# Side-chain changes in a minibinder against the enterocin A immunity protein

The surface that this binder covered on the enterocin A immunity protein was mostly helical, with aliphatic side chains and a tryptophan lying among lysines, glutamates and an arginine. The binder was an 87-residue miniprotein with four helices. All structures and outcomes described here were computed, and none was measured in an experiment.

Target sequence: MSEEKKEIVESLVALKDSLSKIEYVDRQEIQKLIDDTIIEIQDARCEGIKISVALSKVIEKMNRSLAFNGLKLDRQTSLIWDHLKDLYDKSKRSERTAVSILKGLWGMNS

Starting binder: SRETQRRLQELKAQLVATDDRETKRRIAAEMIELQKRDVKEMLRALGRPNPDLEEVVIFLEHQLDRAENDDEAVDEVADTQKWIFGV

The predicted pose of the binder on its target:
């Protein structure tokens, strides 16, 4: 498993464990999504853009929970969350390649 | 194909002209489907795997899913389409 995938899985496990200490109405739903995402990322076929696609599900659920559903993180969980967001941002580098290819296919000579 | 490129430029012009989220969603989705169709045809015509084009298909499928299922993502998806076909 790649170093990128190892860091992401470790961060997801840390987030899941840290969330167990937090009172939140939909905590178990987030933790199940995290578990499913770990399984998806550990699959050998999960490479490239598939990593960021898998991560985006957790990122989106966390963002919505924090913004609109009353989730509040303690300091430790916030640090883990910030690190996971950074890993997600780094995983999106593959999207630049896809956009560049598309721009070359149709964006030239316009 | 040339017809696809012409249609995509027409759709890009419509996308630039609208501020309505539902209109943006429909136009971006049509643009993405056309791009995906052409890239898949390129993959078929090559007759061998091409990892770069395969990743392009995955990217397009993800963008389409975001546009259809996340109202807050529609503007970002539309902006990406404008960028692909703009300066």
């Amino acid at each position: 498993m790649s170093e990128e995938k190892k860091e992401i899985v470790e961060s997801l496990v840390a987030l899941k464990d840290s969330l167990s200490k937090i009172e939140y109405v939909d905590r178990q739903e987030i933790q199940k999504l995290i578990d499913d995402t770990i399984i998806e990322i550990q699959d050998a076929r999960c490479e490239g853009i598939k990593i960021s696609v898998a991560l985006s599900k957790v990122i989106e659920k966390m963002n919505r929970s924090l913004a609109f559903n009353g989730l509040k993180l303690d300091r430790q969980t916030s640090l883990i969350w910030d690190h996971l967001k950074d890993l997600y941002d780094k995983s999106k580098r593959s999207e630049r390649t896809a956009v560049s290819i598309l721009k070359g296919l149709w964006g030239m000579n316009s | 194909s040339r017809e696809t490129q012409r249609r995509l430029q027409e759709l890009k012009a419509q996308l630039v002209a609208t501020d309505d989220r539902e209109t943006k969603r429909r136009i971006a989705a049509e643009m993405i489907e056309l791009q995906k169709r052409d890239v898949k045809e390129m993959l078929r015509a090559l007759g061998r795997p091409n990892p770069d084009l395969e990743e392009v298909v995955i990217f397009l499928e993800h963008q389409l899913d975001r546009a259809e299922n996340d109202d807050e993502a529609v503007d970002e998806v539309a902006d990406t389409q404008k960028w692909i076909f703009g300066v």

Every change was made in the binder. Each mutant was built on and compared with the baseline, meaning the best design up to that point, which at first was the starting binder.

1. M42D, I58Q and I84W replaced hydrophobic residues on helices 2, 3 and 4. M42 had rested against target L105, I58 against target I49 and K50, and I84 against target L102. Predicted binding was greatly reduced, and the mutant could not be placed reliably on the target. Polar groups at nonpolar contacts and extra bulk at position 84 were both plausible causes, but their effects could not be separated.

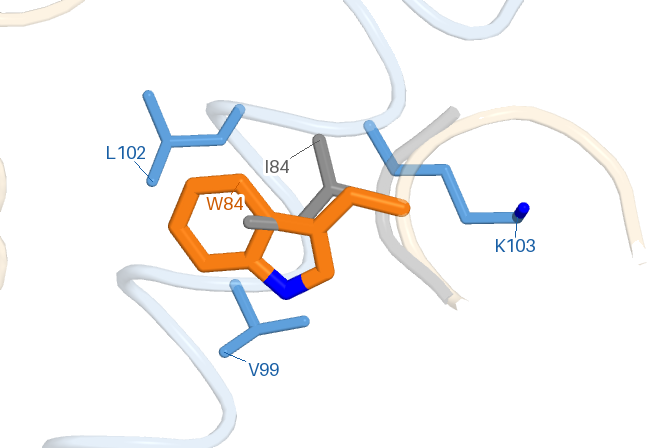
I84W near target V99, L102 and K103, overlaid on the earlier design's pose, with the old side chain gray, the new one orange and target residues blue. In every panel, a dashed line is a polar contact in that particular model; some don't hold up in repeat predictions, and the text doesn't count them.

2. V39A, I58V and I84V each shortened a side chain. V39 on helix 2 had touched target W106, while the isoleucines had met target I49, K50 and L102. The mutant scored below the baseline, and its position on the target was uncertain. All three sites stayed nonpolar, so small losses of packing may have added up.

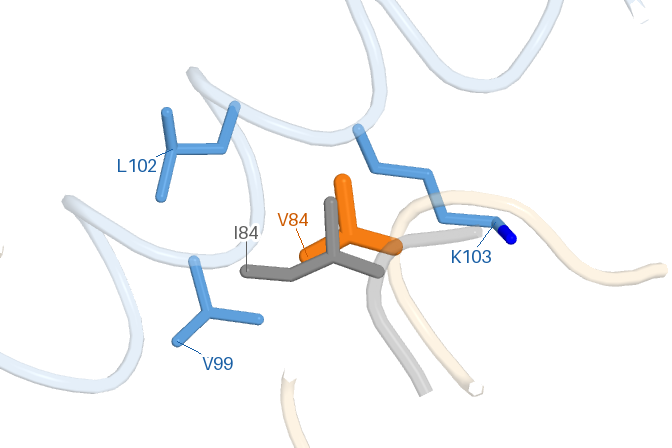
I84V beside target V99, L102 and K103.

3. E55Y and V56H changed neighbors on helix 3. E55 had lain against target I49 and hydrogen-bonded to its backbone, and V56 had sat among target A98, I101 and L102. Predicted affinity decreased sharply. No dependable complex emerged, but losing the carboxylate or forcing a larger, polar ring into a nonpolar patch could each have been costly.

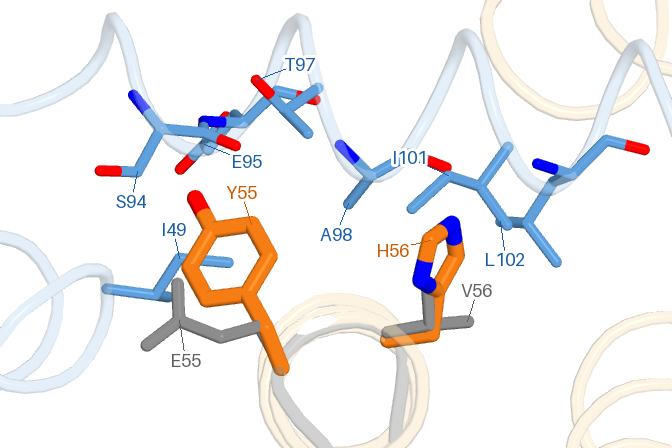
V56H and E55Y overlaid on the earlier design's pose, with target residues including I49, A98, I101 and L102.

4. Q5Y, V56F and T80I came together. Q5 on helix 1 had touched target W106 and hydrogen-bonded to its backbone, V56 had occupied the patch around target A98, and T80 on helix 4 had grazed target V99. This mutant scored far below the baseline and had no trustworthy binding geometry. Crowding by phenylalanine in a space suited to valine was one possible explanation.

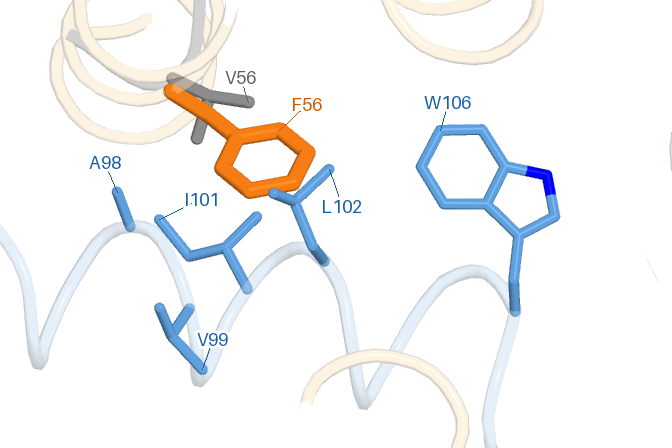
V56F overlaid on the earlier design's pose, with target A98, V99, I101, L102 and W106.

5. L60Y and F85Y put tyrosines where L60 on helix 3 had met target L102 and F85 on helix 4 had met target W106. Predicted binding was strongly reduced, and the arrangement of the complex was left in doubt. A buried hydroxyl needs a hydrogen-bond partner, which these nonpolar contacts may not have offered, and position 60 also gained bulk.

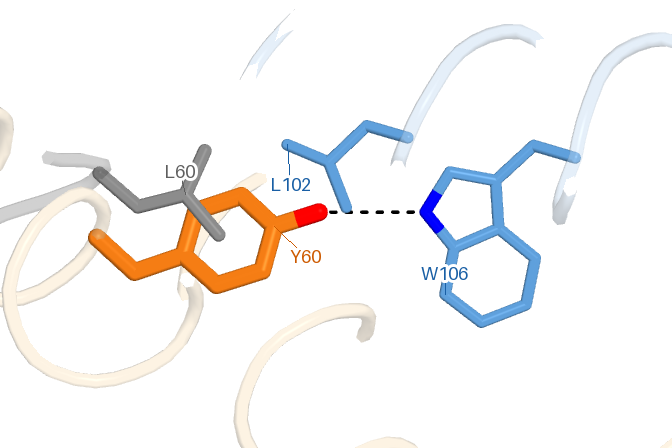
L60Y with target L102 and W106.

6. G86E added a side chain in the C-terminal loop, where the glycine backbone had hydrogen-bonded to target K103. Predicted binding was essentially unchanged, and the change was not kept. E86 made the same bond, which needed no particular side chain, and formed no salt bridge with the lysine. Elsewhere, binder V39 lost contact with target W106, and binder E55 lost its bond to target I49.

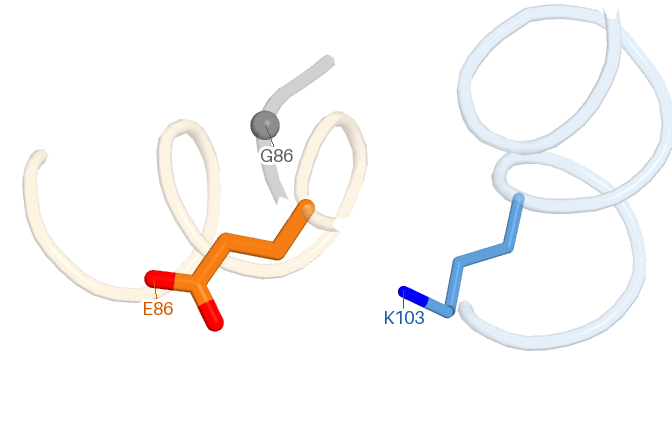
G86E next to target K103.

7. V56Y and I84Y replaced two branched residues that had both touched target L102, with V56 also reaching target A98 and I101. Predicted affinity decreased steeply. The binder could not be positioned with any certainty, though the result fitted the idea that one or both sites lacked room for an aromatic ring.

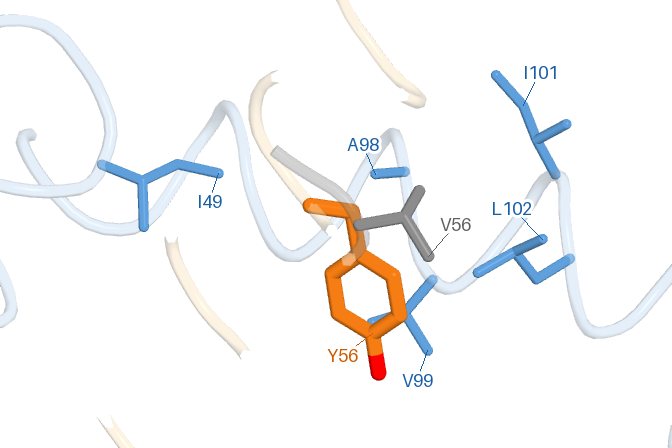
V56Y among target I49, A98, V99, I101 and L102.

8. D52E, L60I and F85L were conservative changes at residues that had contacted target I101, L102 and W106, respectively. The mutant scored about level with the baseline, which stayed in place. Each new side chain kept its predecessor's partner, although the hydrogen bonds from binder Q5 to target W106 and from binder G86 to target K103 disappeared. Similar chemistry at the three sites apparently sufficed.

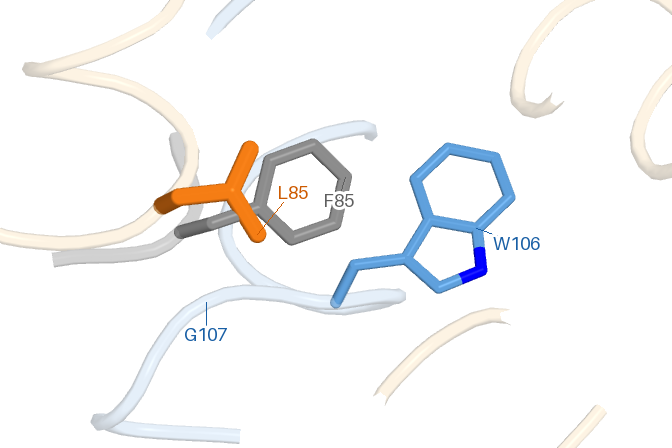
F85L beside target W106 and G107.

9. D52E, E55M and F59V all fell on helix 3. D52 had touched target I101, E55 had bonded to the backbone of target I49, and F59 had spanned target I49, E95, A98, V99 and L102. Predicted binding was reduced, with no reliable structure to inspect. Since D52E had been tolerated in mutant 8, the likelier causes were the loss of the broad phenyl ring or of the carboxylate at position 55.

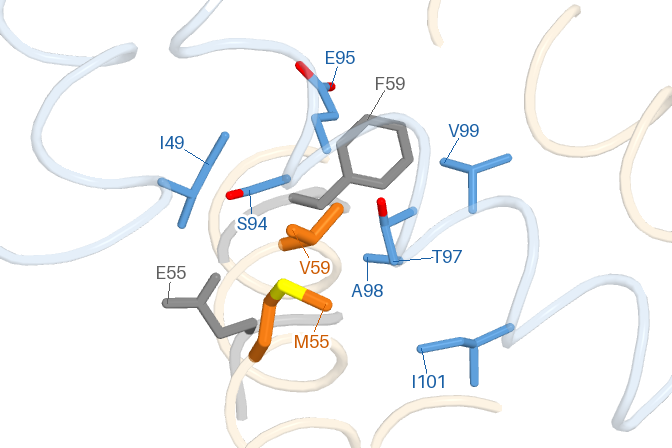
F59V and E55M with target residues including I49, E95, A98 and V99.

10. Q5L, I84T and G86N altered residues that had bonded to target W106, leaned on target L102 and bonded to target K103, respectively. Predicted affinity stayed about the same, and the baseline was retained. L5 touched the tryptophan without a hydrogen bond, while T84 and N86 only brushed the target. New contacts from binder T4 to target W106 and binder L53 to target L105 may have offset these losses and others at binder V39 and E55.

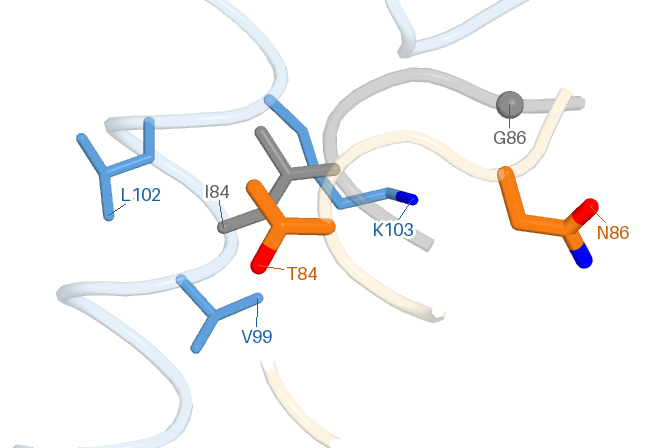
I84T and G86N near target V99, L102 and K103.

11. D70N changed a loop aspartate that had formed a salt bridge with target R64 while lying close to the like-charged target E60. Predicted binding was greatly improved, and this mutant became the baseline. N70 gave up the salt bridge and hydrogen-bonded to target E60. Asparagine has nearly the shape of aspartate but is neutral and can donate a hydrogen bond, so it probably turned a repulsion into an attraction, which outweighed the lost ion pair.

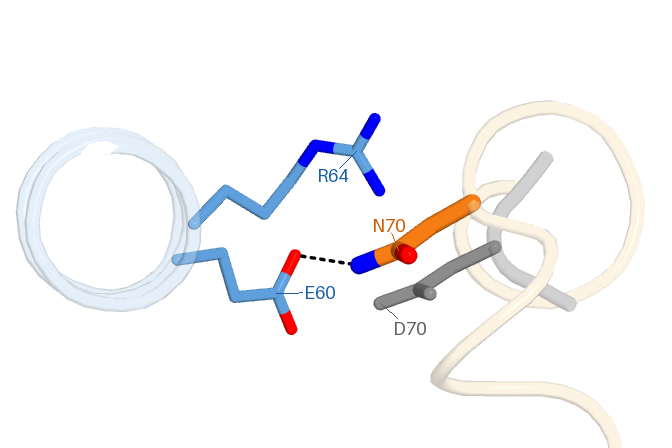
D70N with target E60 and R64.

12. Q35D, D52S and E55R were added on top of D70N. Q35 on helix 2 had touched target W106, D52 had touched target I101, and E55 had bonded to the backbone of target I49. The mutant scored below the baseline. D35 hydrogen-bonded to the tryptophan, S52 hardly reached target I101, and R55 lay along target I49, S94, T97 and A98 without the backbone bond. The charge reversal at position 55 was a reasonable suspect, though it was not tested alone.

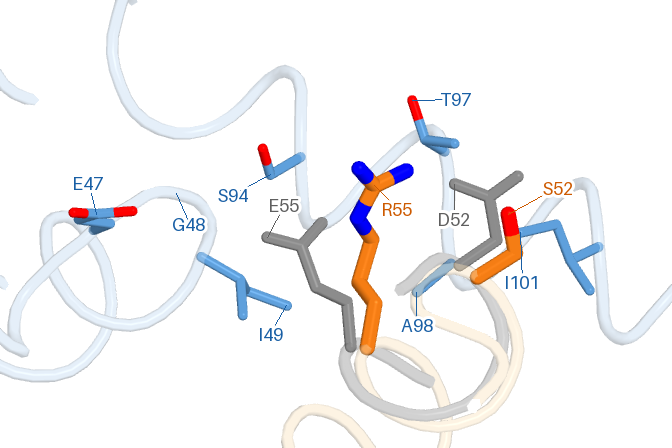
E55R and D52S with target residues including I49, S94, T97, A98 and I101.

13. D52L and F85M replaced the aspartate against target I101 and the phenylalanine against target W106. Predicted affinity increased, and both changes joined D70N in the baseline. The new residues kept the same partners, and binder T4 gained a contact with target W106. Removing a charge beside an isoleucine may have helped, as may fitting a flexible methionine against the indole ring, but neither could be credited separately.

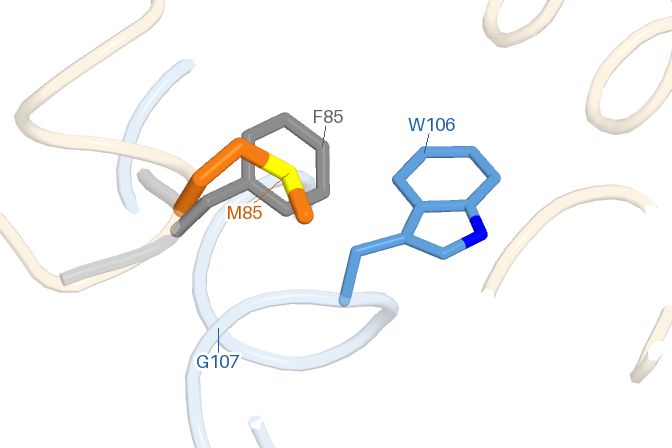
F85M beside target W106 and G107.

14. D38G removed a helix 2 side chain that had rested against target W106. Predicted binding was effectively unchanged, so the baseline stood. G38 made only marginal contact with the tryptophan, and binder L52 lost touch with target I101. The aspartate seemed to have contributed little, as might be expected of a carboxylate beside a largely nonpolar ring.

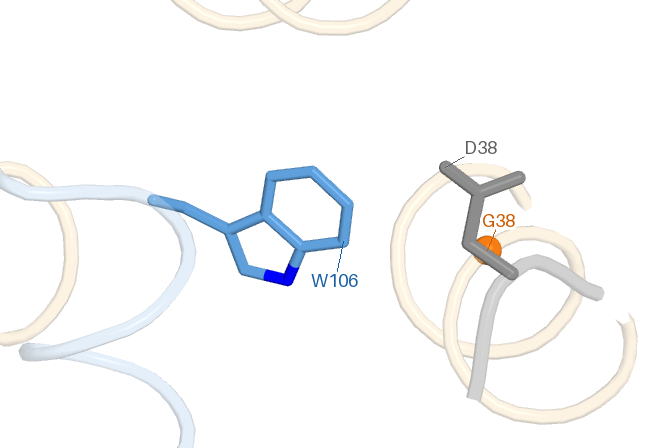
D38G next to target W106.

15. R66N, W83Y and I84W were combined. R66 on helix 3 had formed a salt bridge with target E60, W83 had lain against target K103 and bonded to it through its own backbone, and I84 had touched target L102. The mutant scored far below the baseline and gave no credible complex. It shared I84W with mutant 1, again suggesting crowding, although the other two changes could also have mattered.

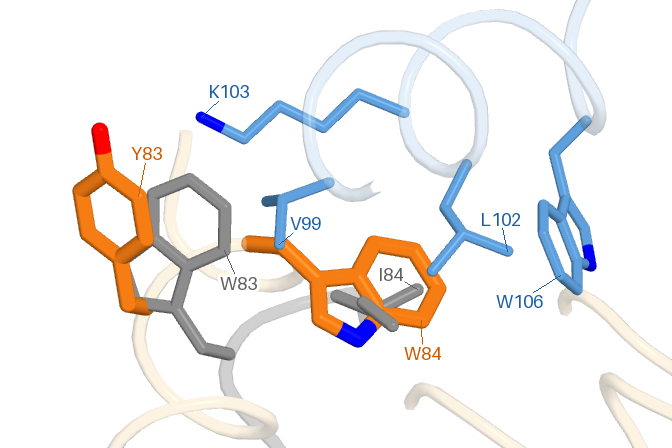
I84W and W83Y with target V99, L102, K103 and W106.

16. I58E, R66Y and M85R replaced the isoleucine against target I49 and K50, the arginine paired with target E60, and the methionine against target W106. There was a large decrease in predicted affinity, and the binding mode was unresolved. Putting charges at two hydrophobic positions while removing a salt-bridge partner offered several possible causes.

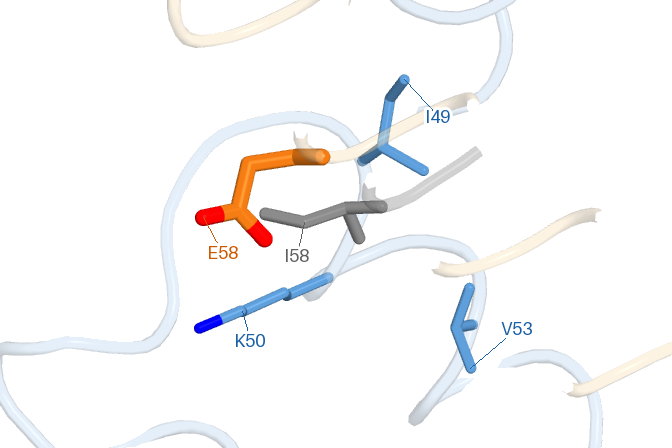
I58E near target I49, K50 and V53.

17. E55H, on its own, replaced the glutamate that had touched target I49 and hydrogen-bonded to its backbone. Predicted binding was greatly reduced. H55 still touched the isoleucine but made no hydrogen bond, and a bond between binder H62 and target S56 also vanished. A carboxylate probably suited this backbone site better than an imidazole. The missing backbone bond was not a full explanation, however, because mutants 6 and 10 had lost it at no evident cost.

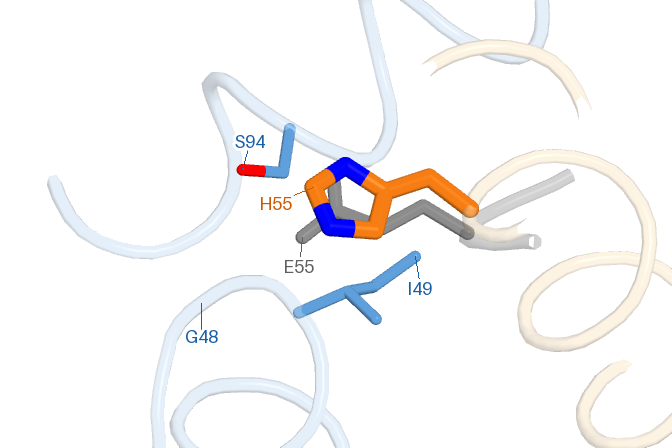
E55H with target G48, I49 and S94.

18. Q5N, D38G and L52N were made together. Q5 had touched target W106 and bonded to its backbone, D38 had lain against the same residue, and L52 had met target I101. The mutant scored above the baseline, and all three changes were carried forward. N5 hydrogen-bonded to the tryptophan, G38 scarcely reached it, binder T4 lost contact with it, and N52 stayed against target I101. Because D38G alone had been neutral, the gain perhaps came from the altered bond at position 5, from N52, or from the combination.

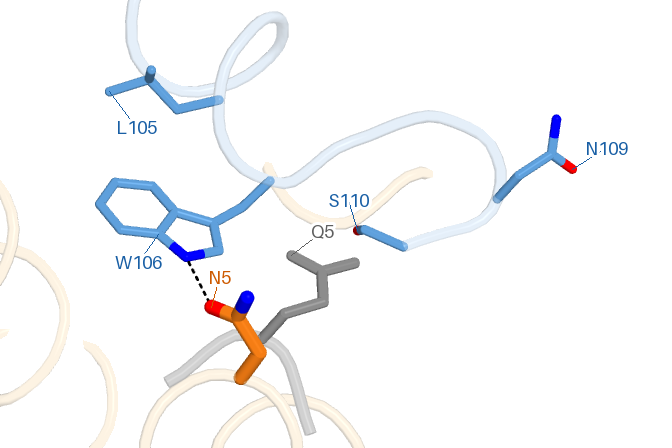
Q5N among target L105, W106, N109 and S110.

19. N5D put a carboxylate in place of the amide that had hydrogen-bonded to target W106. Predicted binding was about unchanged, and the baseline kept N5. D5 also bonded to the tryptophan, which suggested that a short hydrogen-bond acceptor served here whether charged or neutral.

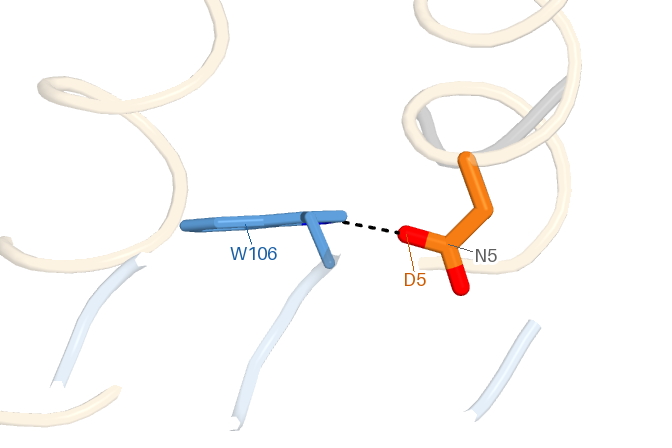
N5D beside target W106.

The best design overall was mutant 18, which differed from the start by Q5N, D38G, D52N, D70N and F85M. It scored far above the starting binder, and its interface was predicted with confidence.

Final binder: SRETNRRLQELKAQLVATDDRETKRRIAAEMIELQKRGVKEMLRALGRPNPNLEEVVIFLEHQLDRAENNDEAVDEVADTQKWIMGV

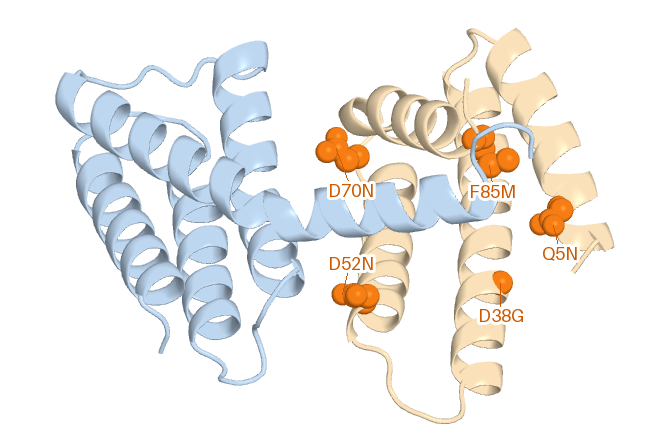
The whole final complex, with the target pale blue, the binder pale orange and the side chains that differ from the start as orange spheres.

The predictions favored a hydrophobic center on binder helix 3, where V56, I58, F59 and L60 covered target I49 and the helical face from A98 to L102, supported by I84 on helix 4. Binder L8, V39, M42 and M85 gathered around target W106. Phenylalanine, leucine and methionine were all accommodated at position 85, asparagine and aspartate served about equally at position 5, and positions 38, 52 and 86 tolerated some variety.

Among the polar contacts, the clearest preferences were for neutral asparagine over aspartate at binder position 70, facing target E60, and for glutamate at position 55, by the backbone of target I49. The best design also held binder H62 against target V53 and S56, binder R66 against target E60, and binder W83 against target K103.

The predictions disfavored every mutant that replaced binder E55. They also went against aromatic rings at positions 56, 60 and 84, polar or charged groups at 42, 58 and 85, and a smaller residue at 59, although those changes were only seen in combinations. Overall, they favored keeping the nonpolar center close to its original size and matching the charges and hydrogen bonds around it to the target.